A glutamine on a strand of the target, a Uma2 family endonuclease (possibly one domain of it), is held through both its backbone and its side chain by the starting antibody Fv. Proline-rich loops lie nearby. All structures and binding outcomes described here are computed, and none is measured.

Target sequence: MPHFFSDTGPKFRTYAAAGIPVYVLIDRHTKTAHCYTDPVLPGDDPTEACYQTDEKVNLGDPLPLPAPYPTLDTAPFRGD

Starting design: VH: EVQLVQSGAEVKKPGESLKISCKGSGYTFTSYGIHWVRQAPGQRLEWMGSIHTESGAPAYNQKFKDRFVFSLDTSVSTAYLQISSLKAEDTAVYYCARLSFTIFDYWGQGTTVTVSS VL: DIQMTQSPSSVSASVGDRVTITCSASQGIGSYLNWYQQKPGKAPKLLIYHASYLQSGVPSRFSGSGSGTDFTLTISSLQPEDFATYYCQYNYGYPYTFGGGTKLEIK

Antibody residues carry H: or L: and are numbered sequentially along each chain; target residues have no prefix. The heavy chain follows the strand from that glutamine, Gln52, to Glu55, while the light chain covers Pro21, Ala67 and Pro68.

The first variant has tyrosine in place of H:Ser50, phenylalanine in place of H:Pro58, lysine in place of H:Leu99 and tryptophan in place of H:Phe101. The serine hydrogen-bonds to Gln52, the proline has no steady contact, the leucine touches Asp38 and Thr53, and the phenylalanine lies against Cys35, Glu55 and Pro64 to Pro66. Predicted affinity is far lower than at the start. No reliable pose emerges, possibly because the larger side chains crowd the interface.

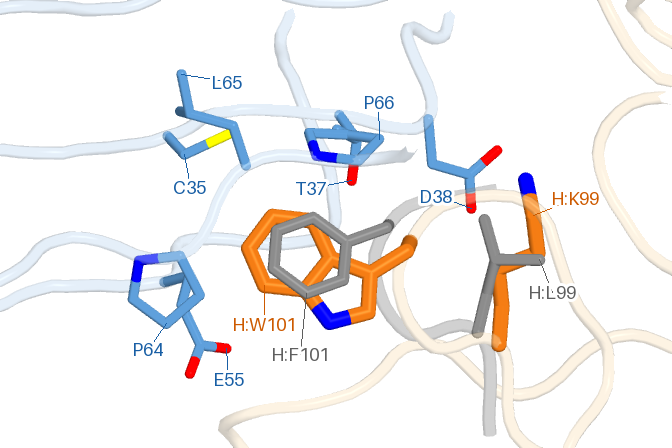
Tryptophan at H:101 and lysine at H:99 near Asp38 and Pro64 to Pro66, with old side chains gray, new ones orange and target residues blue. Dashes in these pictures mark polar contacts in a single prediction; the description keeps to bonds found in a majority of the models.

Another variant puts asparagine in place of H:Tyr32, aspartate in place of H:His52, serine in place of H:Leu99 and histidine in place of L:Tyr92. The originals touch Thr53 and Glu55, Cys50 and Gln52, Asp38 and Thr53, and Pro21, respectively. The set is predicted to weaken binding greatly. The complex cannot be modelled with confidence, perhaps because too much packing surface disappears at once.

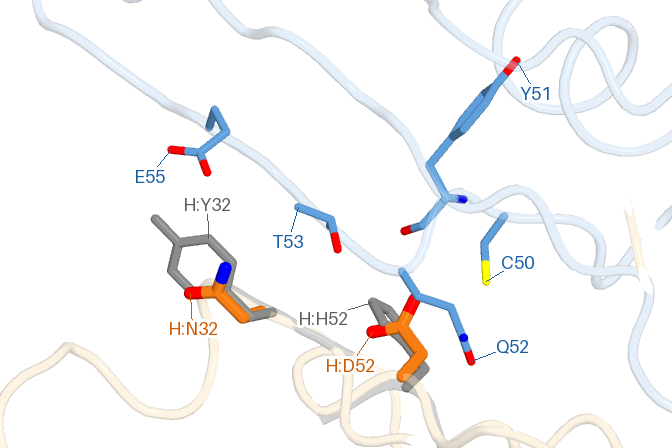
Aspartate at H:52 and asparagine at H:32, overlaid on the earlier pose beside Cys50 to Thr53 and Glu55.

Histidine in place of H:Tyr32 changes a CDR-H1 ring that rests on Thr53 and Glu55 and hydrogen-bonds to the latter. It is predicted to be neutral and is not retained. Histidine makes the same contacts, suggesting that either polar ring serves.

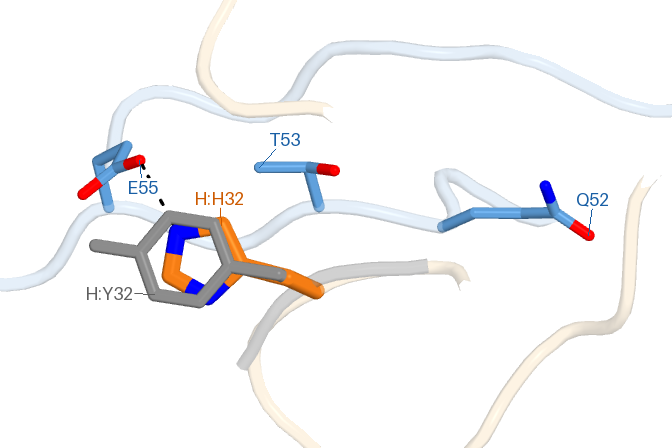
Histidine at H:32 with Gln52, Thr53 and Glu55.

Tyrosine in place of H:Thr102 alters a CDR-H3 position with no steady target contact. It is predicted to strengthen binding greatly, and this becomes the best design so far. The tyrosine packs against Pro21, Thr37 and Asp38 and hydrogen-bonds to the backbone of Pro21 and Asp38. Reaching this surface with a ring and a hydroxyl apparently outweighs the loss of a backbone hydrogen bond from H:Phe101 to Thr37.

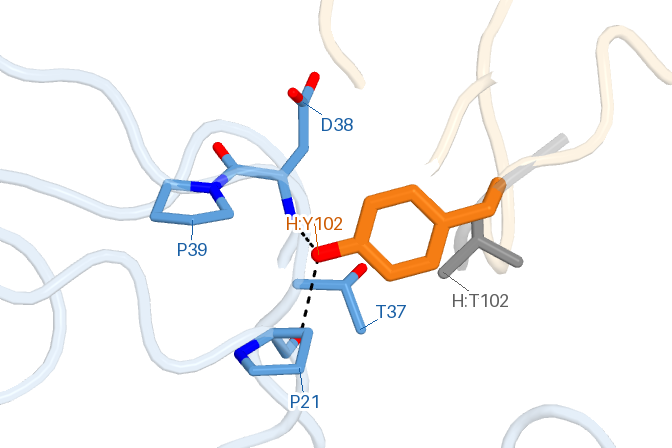
Tyrosine at H:102 with Pro21, Thr37, Asp38 and Pro39.

Glutamine in place of H:Phe101 removes the ring lying on Cys35, Glu55 and Pro64 to Pro66. The variant ranks level with the best design so far and is set aside. Glutamine still packs on Leu65 and Pro66, and it hydrogen-bonds to the Pro64 backbone and, through its own backbone, to Asp38. These polar contacts probably offset the lost packing.

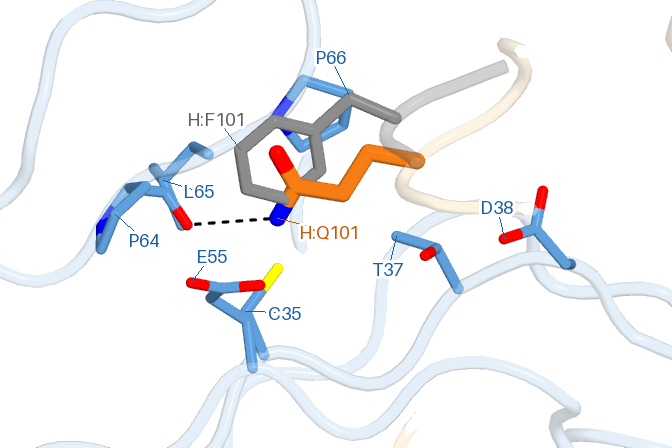
Glutamine at H:101 with Asp38 and Pro64 to Pro66.

Lysine in place of H:Glu54, which has no steady contact, comes with methionine in place of H:Phe101 and asparagine in place of H:Tyr102, the residues covering Pro64 to Pro66 and Pro21. Together they are predicted to destabilize the complex greatly. Lysine finds no partner, methionine keeps part of the packing, and asparagine only grazes the target. Losing the tyrosine's contacts is a plausible cause.

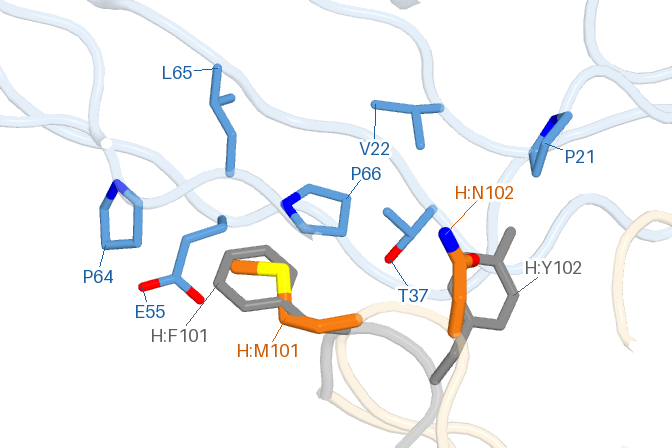
Methionine at H:101 and asparagine at H:102 near Pro21, Thr37 and Pro64 to Pro66.

The next variant has asparagine in place of H:Tyr32, leucine in place of H:Glu54 and methionine in place of L:Tyr32. Of the originals, only H:Tyr32 is firmly engaged, at Thr53 and Glu55; L:Tyr32 now just brushes Pro21. Predicted affinity is lower. Asparagine loses the Glu55 hydrogen bond, which may contribute, and the other new residues make no steady contact.

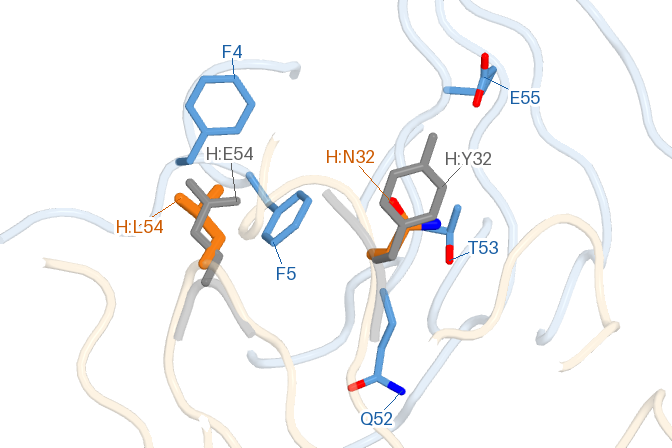
Asparagine at H:32 and leucine at H:54 with Phe4, Phe5, Gln52, Thr53 and Glu55.

Asparagine in place of H:Tyr32 is also combined with proline in place of H:Ser50, aspartate in place of H:Glu54 and glutamate in place of L:Tyr32. The serine is a hydrogen-bond partner of Gln52. This set is predicted to be neutral and is not kept. Asparagine again makes little contact and neither acid engages, but proline and H:Leu99 pack on Gln52, and H:His35 switches its hydrogen bond from Asp38 to Gln52. This rearrangement may compensate for the missing H:Tyr32 ring.

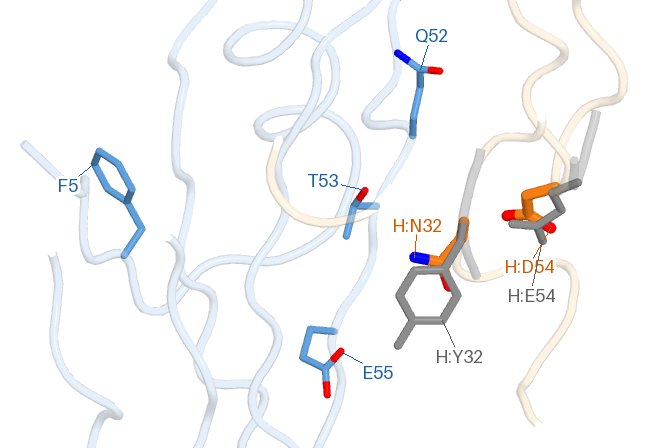
Asparagine at H:32 and aspartate at H:54 with Phe5, Gln52, Thr53 and Glu55.

Tryptophan in place of L:His50 enlarges a CDR-L2 ring resting on Ala67 and Pro68. Predicted affinity is essentially unchanged, so histidine stays. Tryptophan covers the same residues, and its extra area seems to add little.

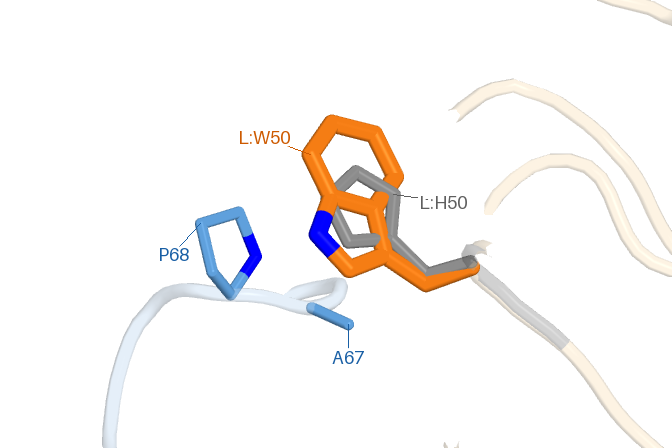
Tryptophan at L:50 with Ala67 and Pro68.

A further variant has glycine in place of both H:Tyr32 and H:Phe101, serine in place of H:Gly33 and aspartate in place of H:Glu54. The two rings flank Glu55, H:Gly33 pairs with the Gln52 backbone, and H:Glu54 is unengaged. The combination is predicted to be strongly deleterious. It yields no dependable pose, plausibly because the glycines remove packing and loosen both loops.

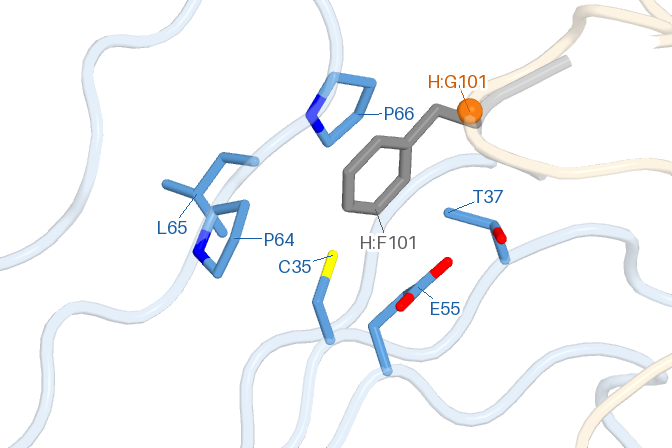
Glycine at H:101, overlaid on the earlier pose near Cys35, Glu55 and Pro64 to Pro66.

Leucine in place of H:Ser55 and valine in place of H:Leu99 join glutamine in place of H:Phe101 and tryptophan in place of L:His50. The serine has no steady contact, H:Leu99 touches Asp38 and Thr53, and the rings cover Pro64 to Pro68. The variant is predicted to stabilize the complex, and all four substitutions are carried forward. H:Leu55 packs on Cys50, valine and tryptophan preserve their predecessors' contacts, and glutamine again bonds to Pro64 and Asp38. H:His35 turns to Gln52. Since glutamine and tryptophan are each neutral alone, the new hydrophobic contact may help, although it is not isolated.

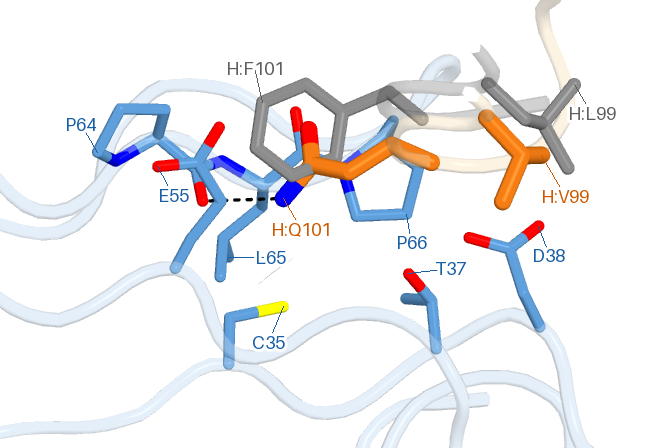
Glutamine at H:101 and valine at H:99 with Asp38, Glu55 and Pro64 to Pro66.

On this background come glycine in place of H:Ser50, leucine in place of H:Val99 and arginine in place of H:Ser100. The serines hydrogen-bond to Gln52 and Glu55, respectively, and the valine touches Asp38 and Thr53. Predicted affinity is higher, making this the best design so far. Arginine forms a salt bridge with Glu55 and leucine extends its packing to Gln52, while glycine makes no steady contact. Charge pairing and fuller packing may both contribute.

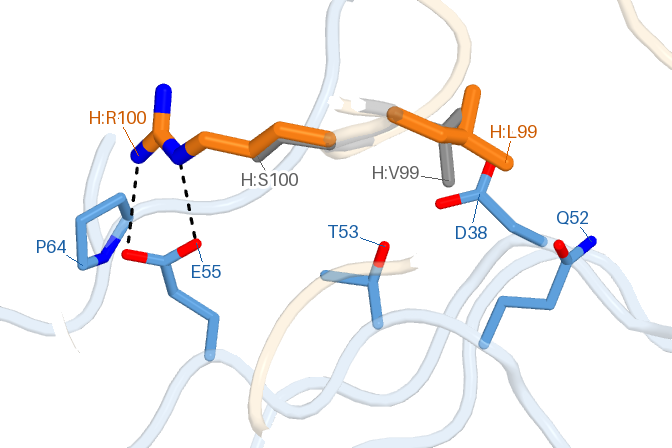
Leucine at H:99 and arginine at H:100 with Asp38, Gln52 and Glu55.

Aspartate in place of L:Tyr94 replaces a CDR-L3 residue that by now packs on Val40 and hydrogen-bonds to Gln52. It is predicted to be neutral and is not adopted. Both interactions vanish and the aspartate sits near the like-charged Asp44, so the contacts do not explain this tolerance.

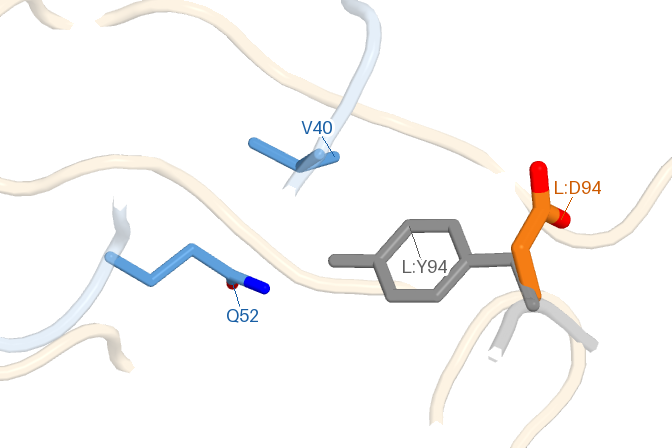
Aspartate at L:94 with Val40 and Gln52.

Serine in place of both H:Gly33 and H:Tyr102 accompanies isoleucine in place of H:Pro58 and methionine in place of L:Tyr32. The glycine pairs with Gln52 and H:Tyr102 spans Pro21 and Thr37 to Pro39; the others make only glancing contact. The variant ranks far lower. H:Ser33 adds contacts with Gln52, while isoleucine and methionine contribute little. H:Ser102 bonds to Asp38 but no longer reaches Pro21, a likely source of the decline.

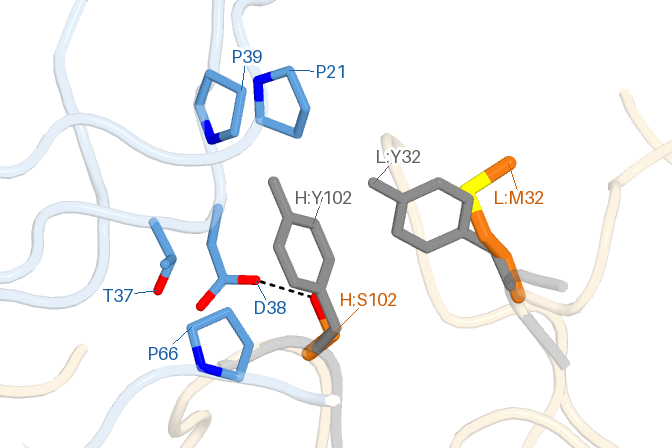
Serine at H:102 and methionine at L:32 near Pro21 and Thr37 to Pro39.

Tyrosine in place of H:Gly33 and tryptophan in place of H:Tyr102 are paired with leucine in place of L:Tyr32 and valine in place of L:Tyr94. The heavy-chain originals engage Gln52 and the Pro21 patch; the light-chain ones skim Pro21 and contact Val40 and Gln52. The set is predicted to weaken binding greatly. Tryptophan packs on Pro21 without bonding to its backbone, H:Tyr33 presses on Val40 and Gln52, and neither light-chain replacement engages. The added bulk may shift the fit, since H:Leu55 loses Cys50 and H:Gln101 loses its Pro64 bond.

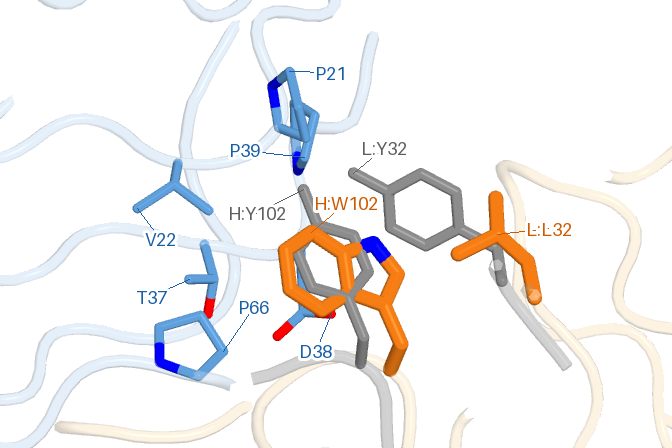
Tryptophan at H:102 and leucine at L:32 near Pro21, Val22, Thr37 and Pro66.

Another combination puts serine in place of H:Ala59, valine in place of H:Leu99 and tryptophan in place of L:Tyr96. The alanine grazes Val40, the leucine touches Asp38, Gln52 and Thr53, and the tyrosine hydrogen-bonds to Gln52. It is predicted to be deleterious. Serine changes little, valine retains only Gln52, and tryptophan has no steady contact. Valine was accommodated earlier, so the cost may lie in the lost hydroxyl or in the combination.

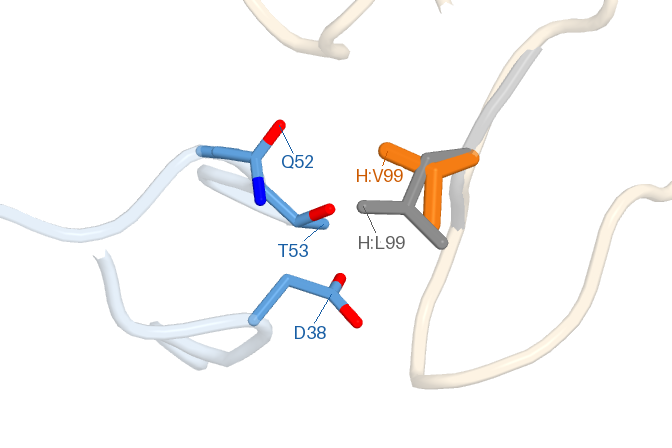
Valine at H:99 with Asp38, Gln52 and Thr53.

Leucine in place of both H:Gly33 and H:His52 comes with proline in place of H:Tyr102 and tryptophan in place of L:Tyr32. The heavy-chain originals hold Cys50 to Gln52 and the Pro21 patch, which L:Tyr32 only skims. Predicted affinity is far lower, and no trustworthy pose is found. Proline lacks both the aromatic ring and a backbone hydrogen-bond donor, which could be part of the reason.

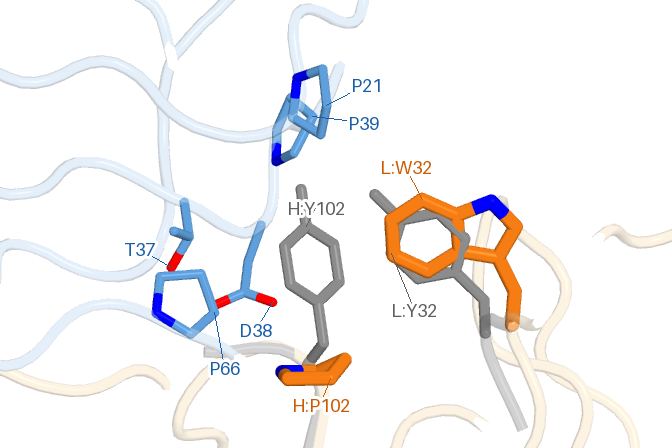
Proline at H:102 and tryptophan at L:32, overlaid on the earlier pose near Pro21 and Thr37 to Pro39.

Phenylalanine in place of H:Ser31, threonine in place of H:Tyr32 and leucine in place of H:Tyr102 alter the backbone pairing partner of Asp54, the ring on Thr53 and Glu55, and the ring on Pro21. They are predicted to destabilize the complex greatly. Both CDR-H1 replacements scarcely reach the strand, and leucine packs only on Pro21, keeping its backbone bond to Asp38. Weakening both regions together probably explains the drop.

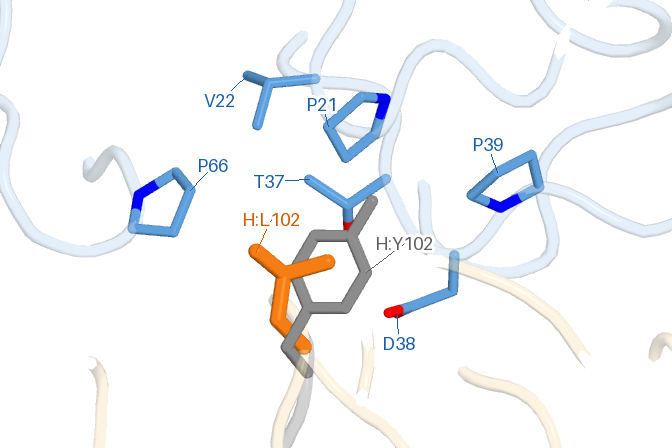
Leucine at H:102 with Pro21, Val22 and Thr37 to Pro39.

The best design overall carries H:Gly50, H:Leu55, H:Arg100, H:Gln101, H:Tyr102 and L:Trp50, with H:Leu99 restored. It ranks far higher than the start, and its interface is predicted with confidence.

Final design: VH: EVQLVQSGAEVKKPGESLKISCKGSGYTFTSYGIHWVRQAPGQRLEWMGGIHTELGAPAYNQKFKDRFVFSLDTSVSTAYLQISSLKAEDTAVYYCARLRQYIFDYWGQGTTVTVSS VL: DIQMTQSPSSVSASVGDRVTITCSASQGIGSYLNWYQQKPGKAPKLLIYWASYLQSGVPSRFSGSGSGTDFTLTISSLQPEDFATYYCQYNYGYPYTFGGGTKLEIK

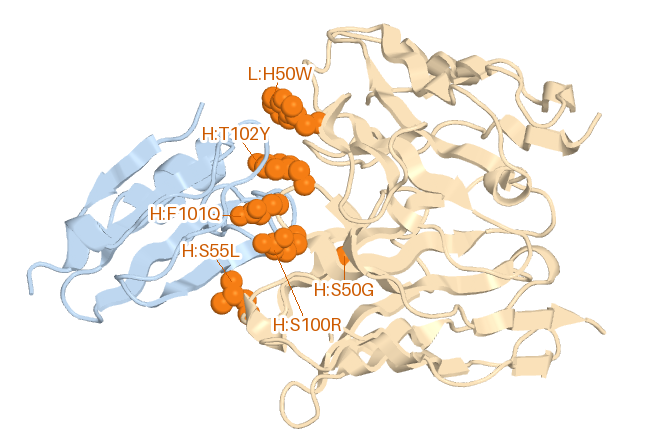
The final complex, with the target pale blue, the binder pale orange and side chains that differ from the start as orange spheres.

The predictions most clearly favor tyrosine at H:102, whose ring covers Pro21 and Thr37 to Pro39 while its hydroxyl can reach the target backbone. Along the strand from Gln52 to Asp54, they favor backbone pairing through H:Ser31, H:Gly33 and H:Leu99, with H:His35 and L:Tyr96 bonding to Gln52. A polar ring at H:32 and arginine at H:100 suit Glu55, and leucine at H:55 suits Cys50, though the arginine and leucine are supported only in combination. H:101 accepts phenylalanine or glutamine against Leu65 and Pro66, and light-chain rings cover Ala67 and Pro68, with histidine or tryptophan serving at L:50.

The predictions disfavor replacing H:Tyr102, enlarging H:Gly33 or stripping several packing side chains at once, although all of that evidence comes from multiple substitutions. Changes at H:54 and L:32 create no steady contacts and offer no evident gain.